# A nanobody against the hydrogenase maturation factor HypA

A tyrosine on a loop of HypA, a hydrogenase maturation factor from Eubacteriales, met the framework of the starting nanobody, while nearby strands and helical residues met its CDR loops. All structures and binding outcomes described here were computed, not measured.

Target sequence: MRLHEISIMESTIDIVLKKAEECNFKTIRKVTLKIGELSGVMDEALRFAFNELKNYSMLKDAELCIDKIKARAYCKNCDINYDIDHFNKLCPICAGFPAKIVSGYELYLYSIEGE

Starting binder: QVQLVESGGALVQPGGSLRLSCAASGFTSNINEMRWYRQAPGKEREWVAAITRIGDYTTYEDSVKGRFTISRDDARNTVYLQMNSLKPEDTAVYYCAALAFALDRKRLILEPYEHWGQGTQVTVSS

Here is the predicted structure of the unmutated complex.
Amino acid sequence: MRLHEISIMESTIDIVLKKAEECNFKTIRKVTLKIGELSGVMDEALRFAFNELKNYSMLKDAELCIDKIKARAYCKNCDINYDIDHFNKLCPICAGFPAKIVSGYELYLYSIEGE
Amino acid sequence: QVQLVESGGALVQPGGSLRLSCAASGFTSNINEMRWYRQAPGKEREWVAAITRIGDYTTYEDSVKGRFTISRDDARNTVYLQMNSLKPEDTAVYYCAALAFALDRKRLILEPYEHWGQGTQVTVSS
């Protein structure tokens, strides 16, 4: 079984290195991922993968920043947005099921900082 | 500039299937995420599905999970939305959107440069 987070980080590093070359960065100082709380992606596994894979010259000293995006839902009955998690998605006012999930499923490379 | 063109919308019976296409052109190398949205008459535009370049990671709005599949063909700069088991509530104009990197000195940032297509109409009715 392939580890999901290792594959995600391999893909991320490939993108980072390609974009760094296109922009003539000499080194990478910081890589920022935005990850939703409902994505199912484990931060510790991503950090482990990053540390294992960053031994190339550009990423040698790079910091991985993981910006977690709050999982939120919308209740049509109460016309509000509210915080949720994997286990509790019900509206805090009416206890109804949400009309939609507003955020929480994100997974993307947000920024690359170089020198 | 990135330009997006949707196609594939049609009239279909309940339970039917459609495949939508979103062809990207222009400066497409900076695109890092593609999304599908839909807008039914008199309603706000809502997110449907997304695909990011990171591991071809895909996500779906709850009401379409298991019925819709987003996929990408990098060689053609095209994203697809395969829609199966269509229901009347899936009737809407479907839009694709792209998020792309912008360079600010020594920092590339994925900005909310949402580039939108013109939309393609999907109608599910008997």
């Amino acid at each position: 079984m392939r580890l999901h987070e290792i594959s995600i980080m391999e893909s991320t590093i490939d993108i980072v290195l390609k974009k760094a070359e296109e922009c003539n960065f000499k080194t990478i100082r910081k890589v920022t991922l935005k990850i939703g709380e409902l994505s199912g992606v484990m931060d510790e596994a991503l950090r482990f993968a990053f540390n294992e894979l960053k031994n190339y010259s550009m990423l040698k000293d790079a910091e991985l920043c993981i910006d977690k995006i709050k999982a939120r839902a919308y209740c049509k009955n109460c016309d509000i947005n509210y915080d949720i998690d994997h286990f509790n998605k019900l509206c805090p006012i009416c206890a109804g099921f949400p009309a939609k999930i507003v955020s929480g499923y994100e997974l993307y490379l947000y920024s690359i900082e170089g020198e | 500039q990135v330009q997006l063109v949707e196609s594939g919308g049609a009239l279909v019976q309940p339970g039917g299937s459609l495949r939508l296409s979103c062809a990207a052109s222009g400066f497409t190398s900076n695109i890092n995420e593609m999304r599908w949205y839909r807008q039914a008459p008199g309603k706000e535009r809502e997110w449907v599905a997304a695909i990011t370049r990171i591991g071809d990671y895909t996500t779906y709005e709850d009401s379409v999970k298991g019925r819709f599949t987003i996929s990408r063909d990098d060689a053609r700069n095209t994203v697809y939305l395969q829609m199966n088991s269509l229901k009347p509530e899936d009737t809407a104009v479907y839009y694709c959107a792209a998020l792309a990197f912008a360079l600010d000195r020594k920092r590339l940032i994925l900005e909310p440069y949402e580039h939108w297509g013109q939309g393609t109409q999907v109608t599910v009715s008997s």

Numbering is sequential along each chain and follows no antibody scheme. Each candidate was compared with the baseline, the best design up to that point.

## K106→L

The first candidate placed leucine at CDR3 K106, which lay against target F25, G114 and E115 and shared a backbone hydrogen bond with G114. When this mutation was applied, predicted binding weakened greatly. No reliable pose emerged, so the cause remained uncertain, and lysine stayed.

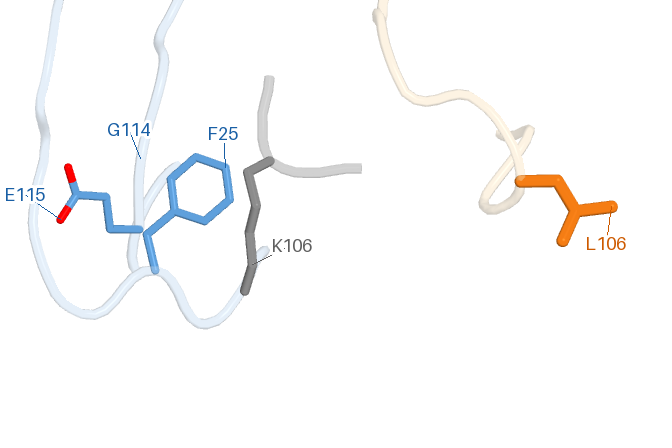
K106→L laid onto the earlier pose, with the old side chain gray, the new one orange and target F25, G114 and E115 blue. Throughout, dashed lines are the polar contacts of just the one model drawn; the text goes by what most predictions agree on, which may be fewer bonds.

## G55→M

CDR2 G55 hydrogen-bonded through its backbone to target S11. Modelled binding for the methionine variant was far stronger than for the baseline, which it replaced. M55 kept the bond and added packing against target S7 and I8, probably covering helical surface that glycine left bare. Elsewhere, binder L99 and F101 gained strand contacts, while K106 lost its bond to target G114.

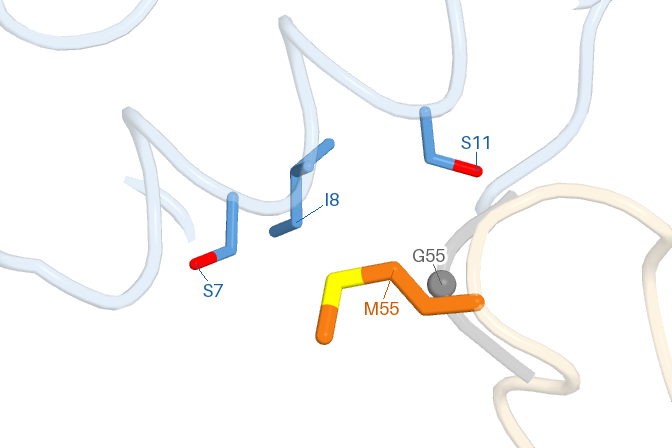
G55→M beside target S7, I8 and S11.

## T52→S

CDR2 T52 hydrogen-bonded to the backbone of target L107 and rested on Y108. Against the baseline, serine was predicted to be far worse and was dropped. The complex could not be modelled with confidence. Since serine retains a hydroxyl, threonine's branched shape may have mattered.

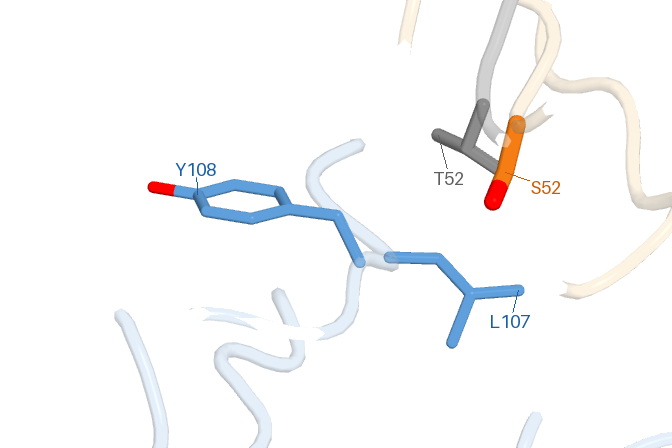
T52→S with target L107 and Y108.

## Y57→N

CDR2 Y57 touched target L107 and hydrogen-bonded to the backbone of S39. With asparagine in its place, expected binding went up, and the mutation was carried forward. N57 kept only the L107 contact, while binder E61 gained one with target K100. The smaller polar residue may have let the framework settle closer.

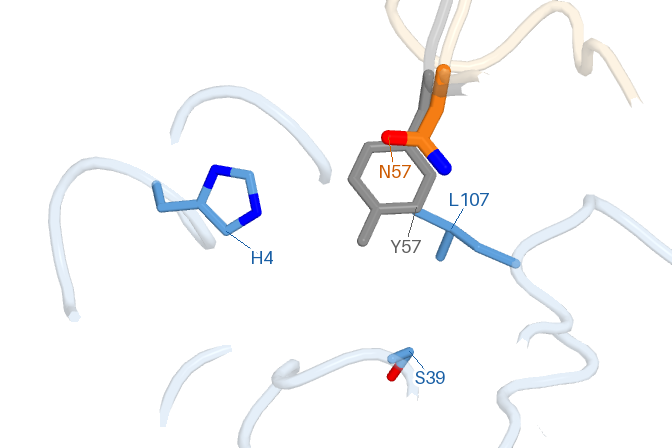
Y57→N with target H4, S39 and L107.

## T59→I

CDR2 T59 lay against the target's loop tyrosine, Y105. When isoleucine was introduced, computed binding weakened sharply, and the baseline stood. I59 still touched Y105, but the pose moved, parting binder W47 from that ring and E33 from target Y108. The extra bulk probably fitted poorly there.

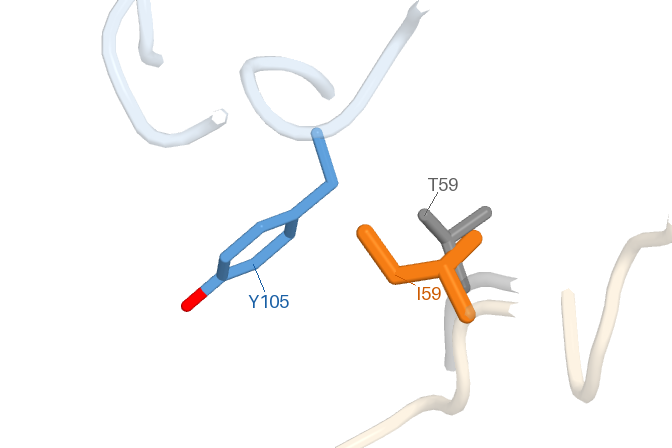
T59→I beside target Y105.

## S29→D

CDR1 S29 only grazed target K19. Predicted binding for the aspartate variant seemed about level with the baseline, so serine remained. D29 was just as peripheral, apparently too loosely placed to profit from the lysine's opposite charge.

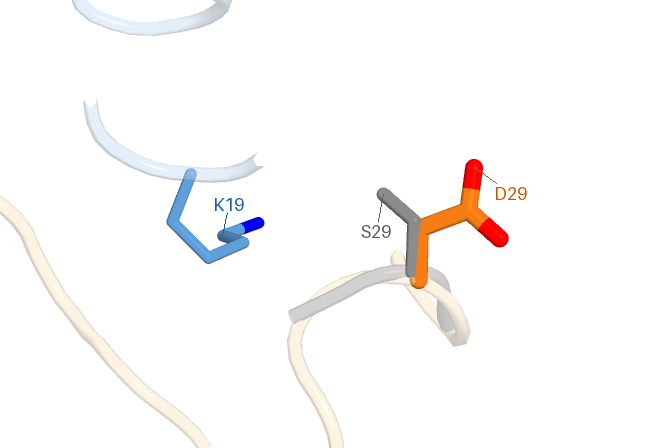
S29→D near target K19.

## P112→E

CDR3 P112 rested on target Y110. Compared with the baseline, glutamate gave far poorer modelled binding and was set aside. E112 found no lasting contact, and binder E33 and L99 both left target Y108. A charged side chain was probably a poor substitute for nonpolar packing on an aromatic ring.

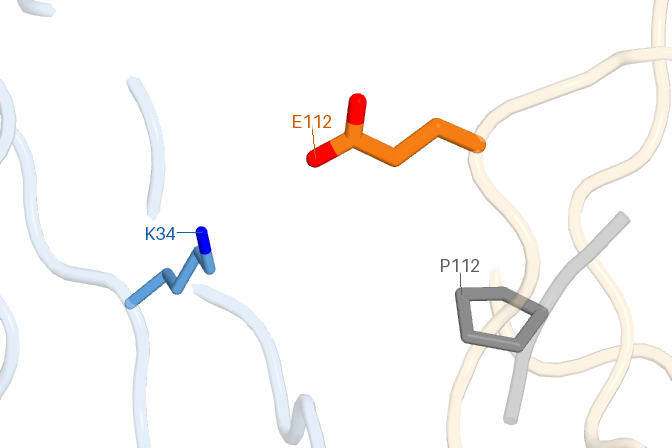
P112→E with target K34, the old binder laid onto the new pose.

## L108→W

CDR3 L108 had initially paired with target I112, but in this baseline it shared a backbone hydrogen bond with G114 and touched F25 and E115. With tryptophan substituted, expected binding stayed roughly flat, and leucine was kept. W108 preserved those contacts and reached target N24, while binder F101 lost target I112. The larger ring appeared to bring no net benefit.

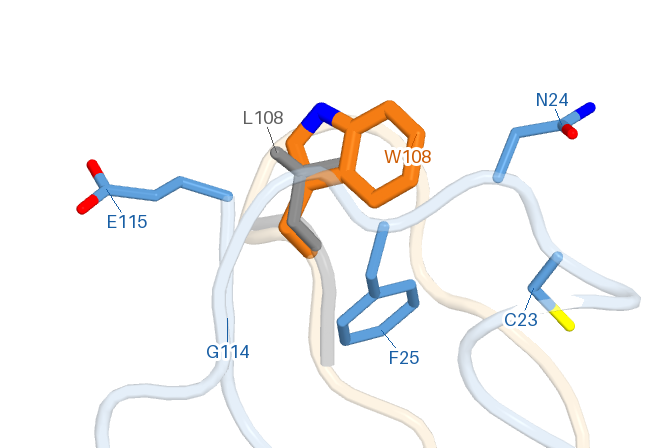
L108→W among target C23, N24, F25, G114 and E115.

## L108→G

Glycine removed the binder side chain that lay against target F25, G114 and E115. When this mutation was applied, predicted binding persisted almost unchanged, and the baseline was retained. The packing vanished, but the backbone bond to G114 survived, and binder R107 gained a backbone hydrogen bond to target R29. This suggested that position 108 worked mainly through its backbone.

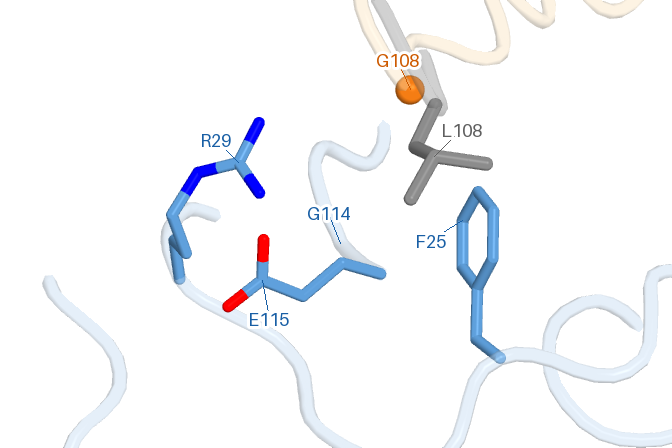
L108→G with target F25, R29, G114 and E115.

## R107→L

CDR3 R107 had no stable target contact in the baseline. Computed binding for the leucine variant was lower, so arginine stayed. The leucine touched target E113, but binder E33 and E61 lost their packing on target Y108 and K100, respectively. Those losses may have outweighed the gains, although their link to the mutation was unclear.

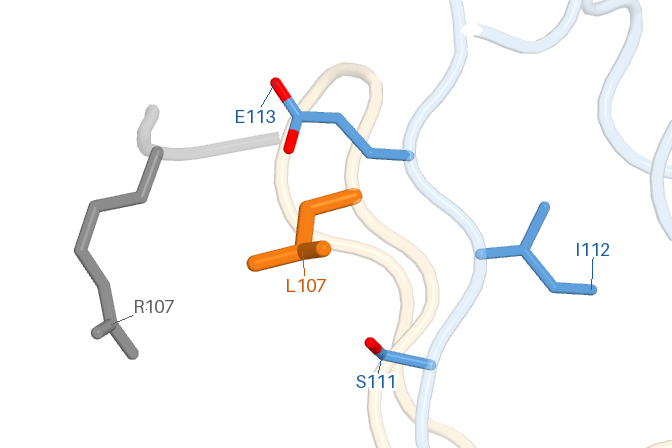
R107→L with target S111, I112 and E113, the old binder laid onto the new pose.

## L108→N

This candidate put a polar amide at binder L108, which contacted target F25, G114 and E115. Against the baseline, it was predicted to be about equivalent and was not adopted. N108 touched F25 and kept the backbone bond to G114. Large, absent and polar side chains had now fared alike, supporting a role for the main chain.

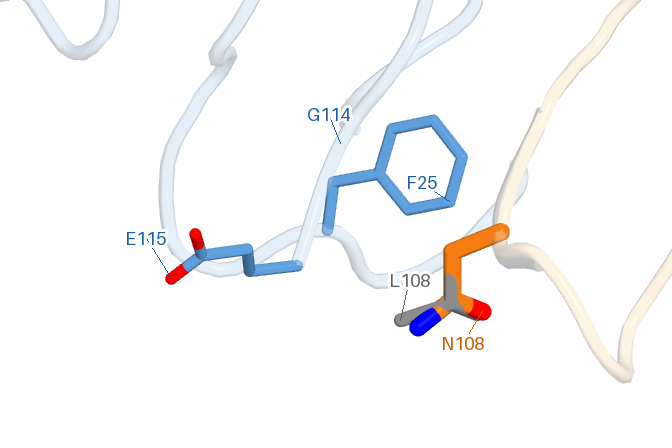
L108→N with target F25, G114 and E115.

## E111→D

CDR3 E111 made only glancing contact with target Y110 and S111. With the side chain shortened to aspartate, modelled binding went down steeply, and glutamate was retained. D111 had no steady partner, and the binder shifted, losing the packing of E33 on target Y108 and W47 on target Y105. Charge was conserved, so reach or loop conformation probably mattered.

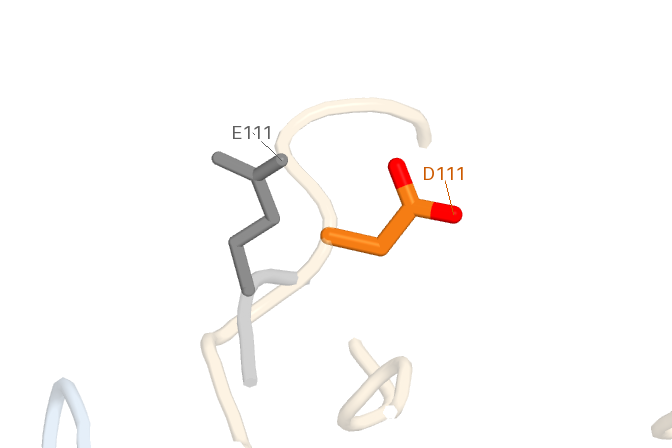
E111→D, the old binder laid onto the new pose, with no target residue near enough to draw.

## N57→I

CDR2 N57 lay against target L107. When isoleucine replaced it, expected binding weakened greatly, leaving the baseline in place. I57 still touched L107, but the pose changed, and binder E33 and W47 again left their target tyrosines. Size alone seemed an unlikely cause, since tyrosine is larger; branching near the backbone may have been the difficulty.

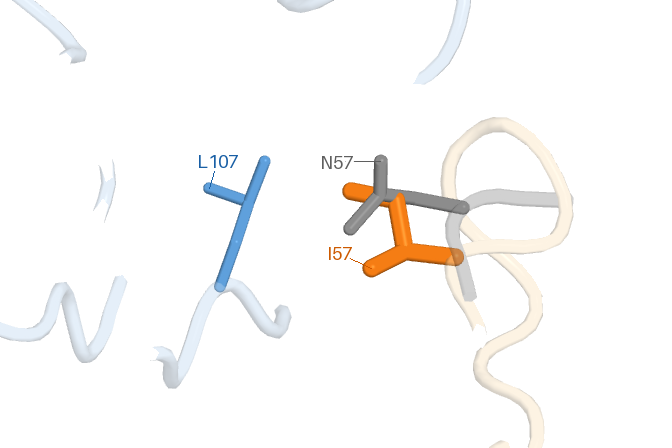
N57→I beside target L107.

## P112→V

Valine replaced binder P112, whose ring packed against target Y110. Predicted binding for this variant was higher, and it became the baseline. V112 kept the packing and added a backbone hydrogen bond with Y110, to which binder E111 now also hydrogen-bonded. Proline lacks the amide hydrogen used in strand pairing. Glutamate has one yet fared badly, so the gain probably required a compact nonpolar side chain as well.

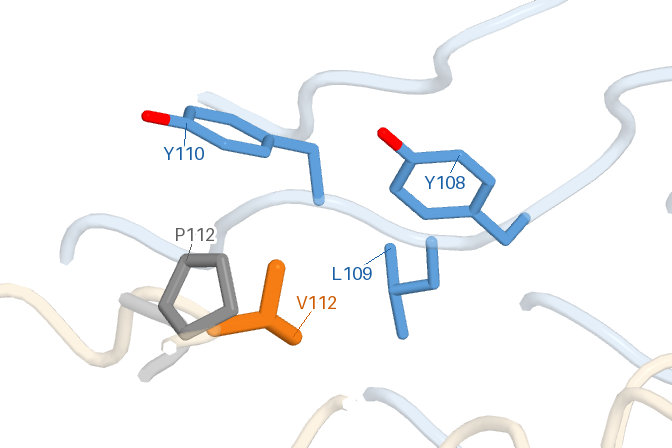
P112→V with target Y108, L109 and Y110.

## T52→V

In this baseline, binder T52 only brushed target L107 and Y108. With its hydroxyl exchanged for valine's methyl, computed binding fell sharply, and threonine stayed. V52 scarcely reached L107, while binder E33 lost target Y108, and E46 and E61 lost target K100. Together with the serine result, this suggested a need for both hydroxyl and branching, though the faint direct contacts did not explain so large a loss.

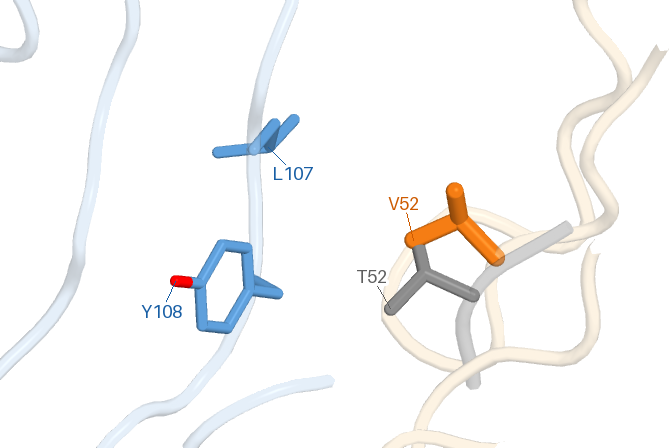
T52→V with target L107 and Y108.

## The design with G55→M, Y57→N and P112→V

The best design of the series carried these three mutations. It was predicted to bind far better than the start, with a confidently modelled interface.

Final binder: QVQLVESGGALVQPGGSLRLSCAASGFTSNINEMRWYRQAPGKEREWVAAITRIMDNTTYEDSVKGRFTISRDDARNTVYLQMNSLKPEDTAVYYCAALAFALDRKRLILEVYEHWGQGTQVTVSS

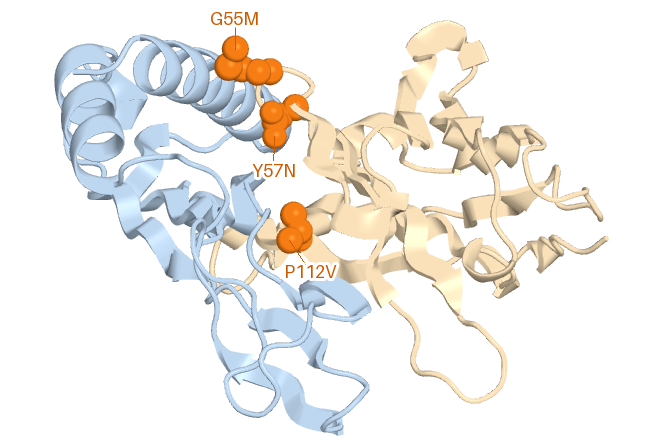
The whole final complex, with the target pale blue, the binder pale orange and the side chains that differ from the start as orange spheres.

## What HypA favored in a binder

The predictions favored a CDR3 that paired with the target's terminal strand, joining the backbones of binder L108, L110 and V112 to target G114, I112 and Y110. Binder position 112 did best with a small nonpolar residue able to donate a backbone hydrogen bond, whereas 108 accepted very different side chains. In CDR2, they favored methionine at 55 against the target helix, asparagine at 57, and threonine at 52 and 59.

Lower-ranked candidates often lost the packing of binder E33 on target Y108, W47 on target Y105 or E61 on target K100. The predictions argued against isoleucine at binder 57 or 59, glutamate at 112, a shorter acid at 111, and leucine in place of R107 or, in the starting design, K106. They favored added contact where it left the rest of this broad interface seated.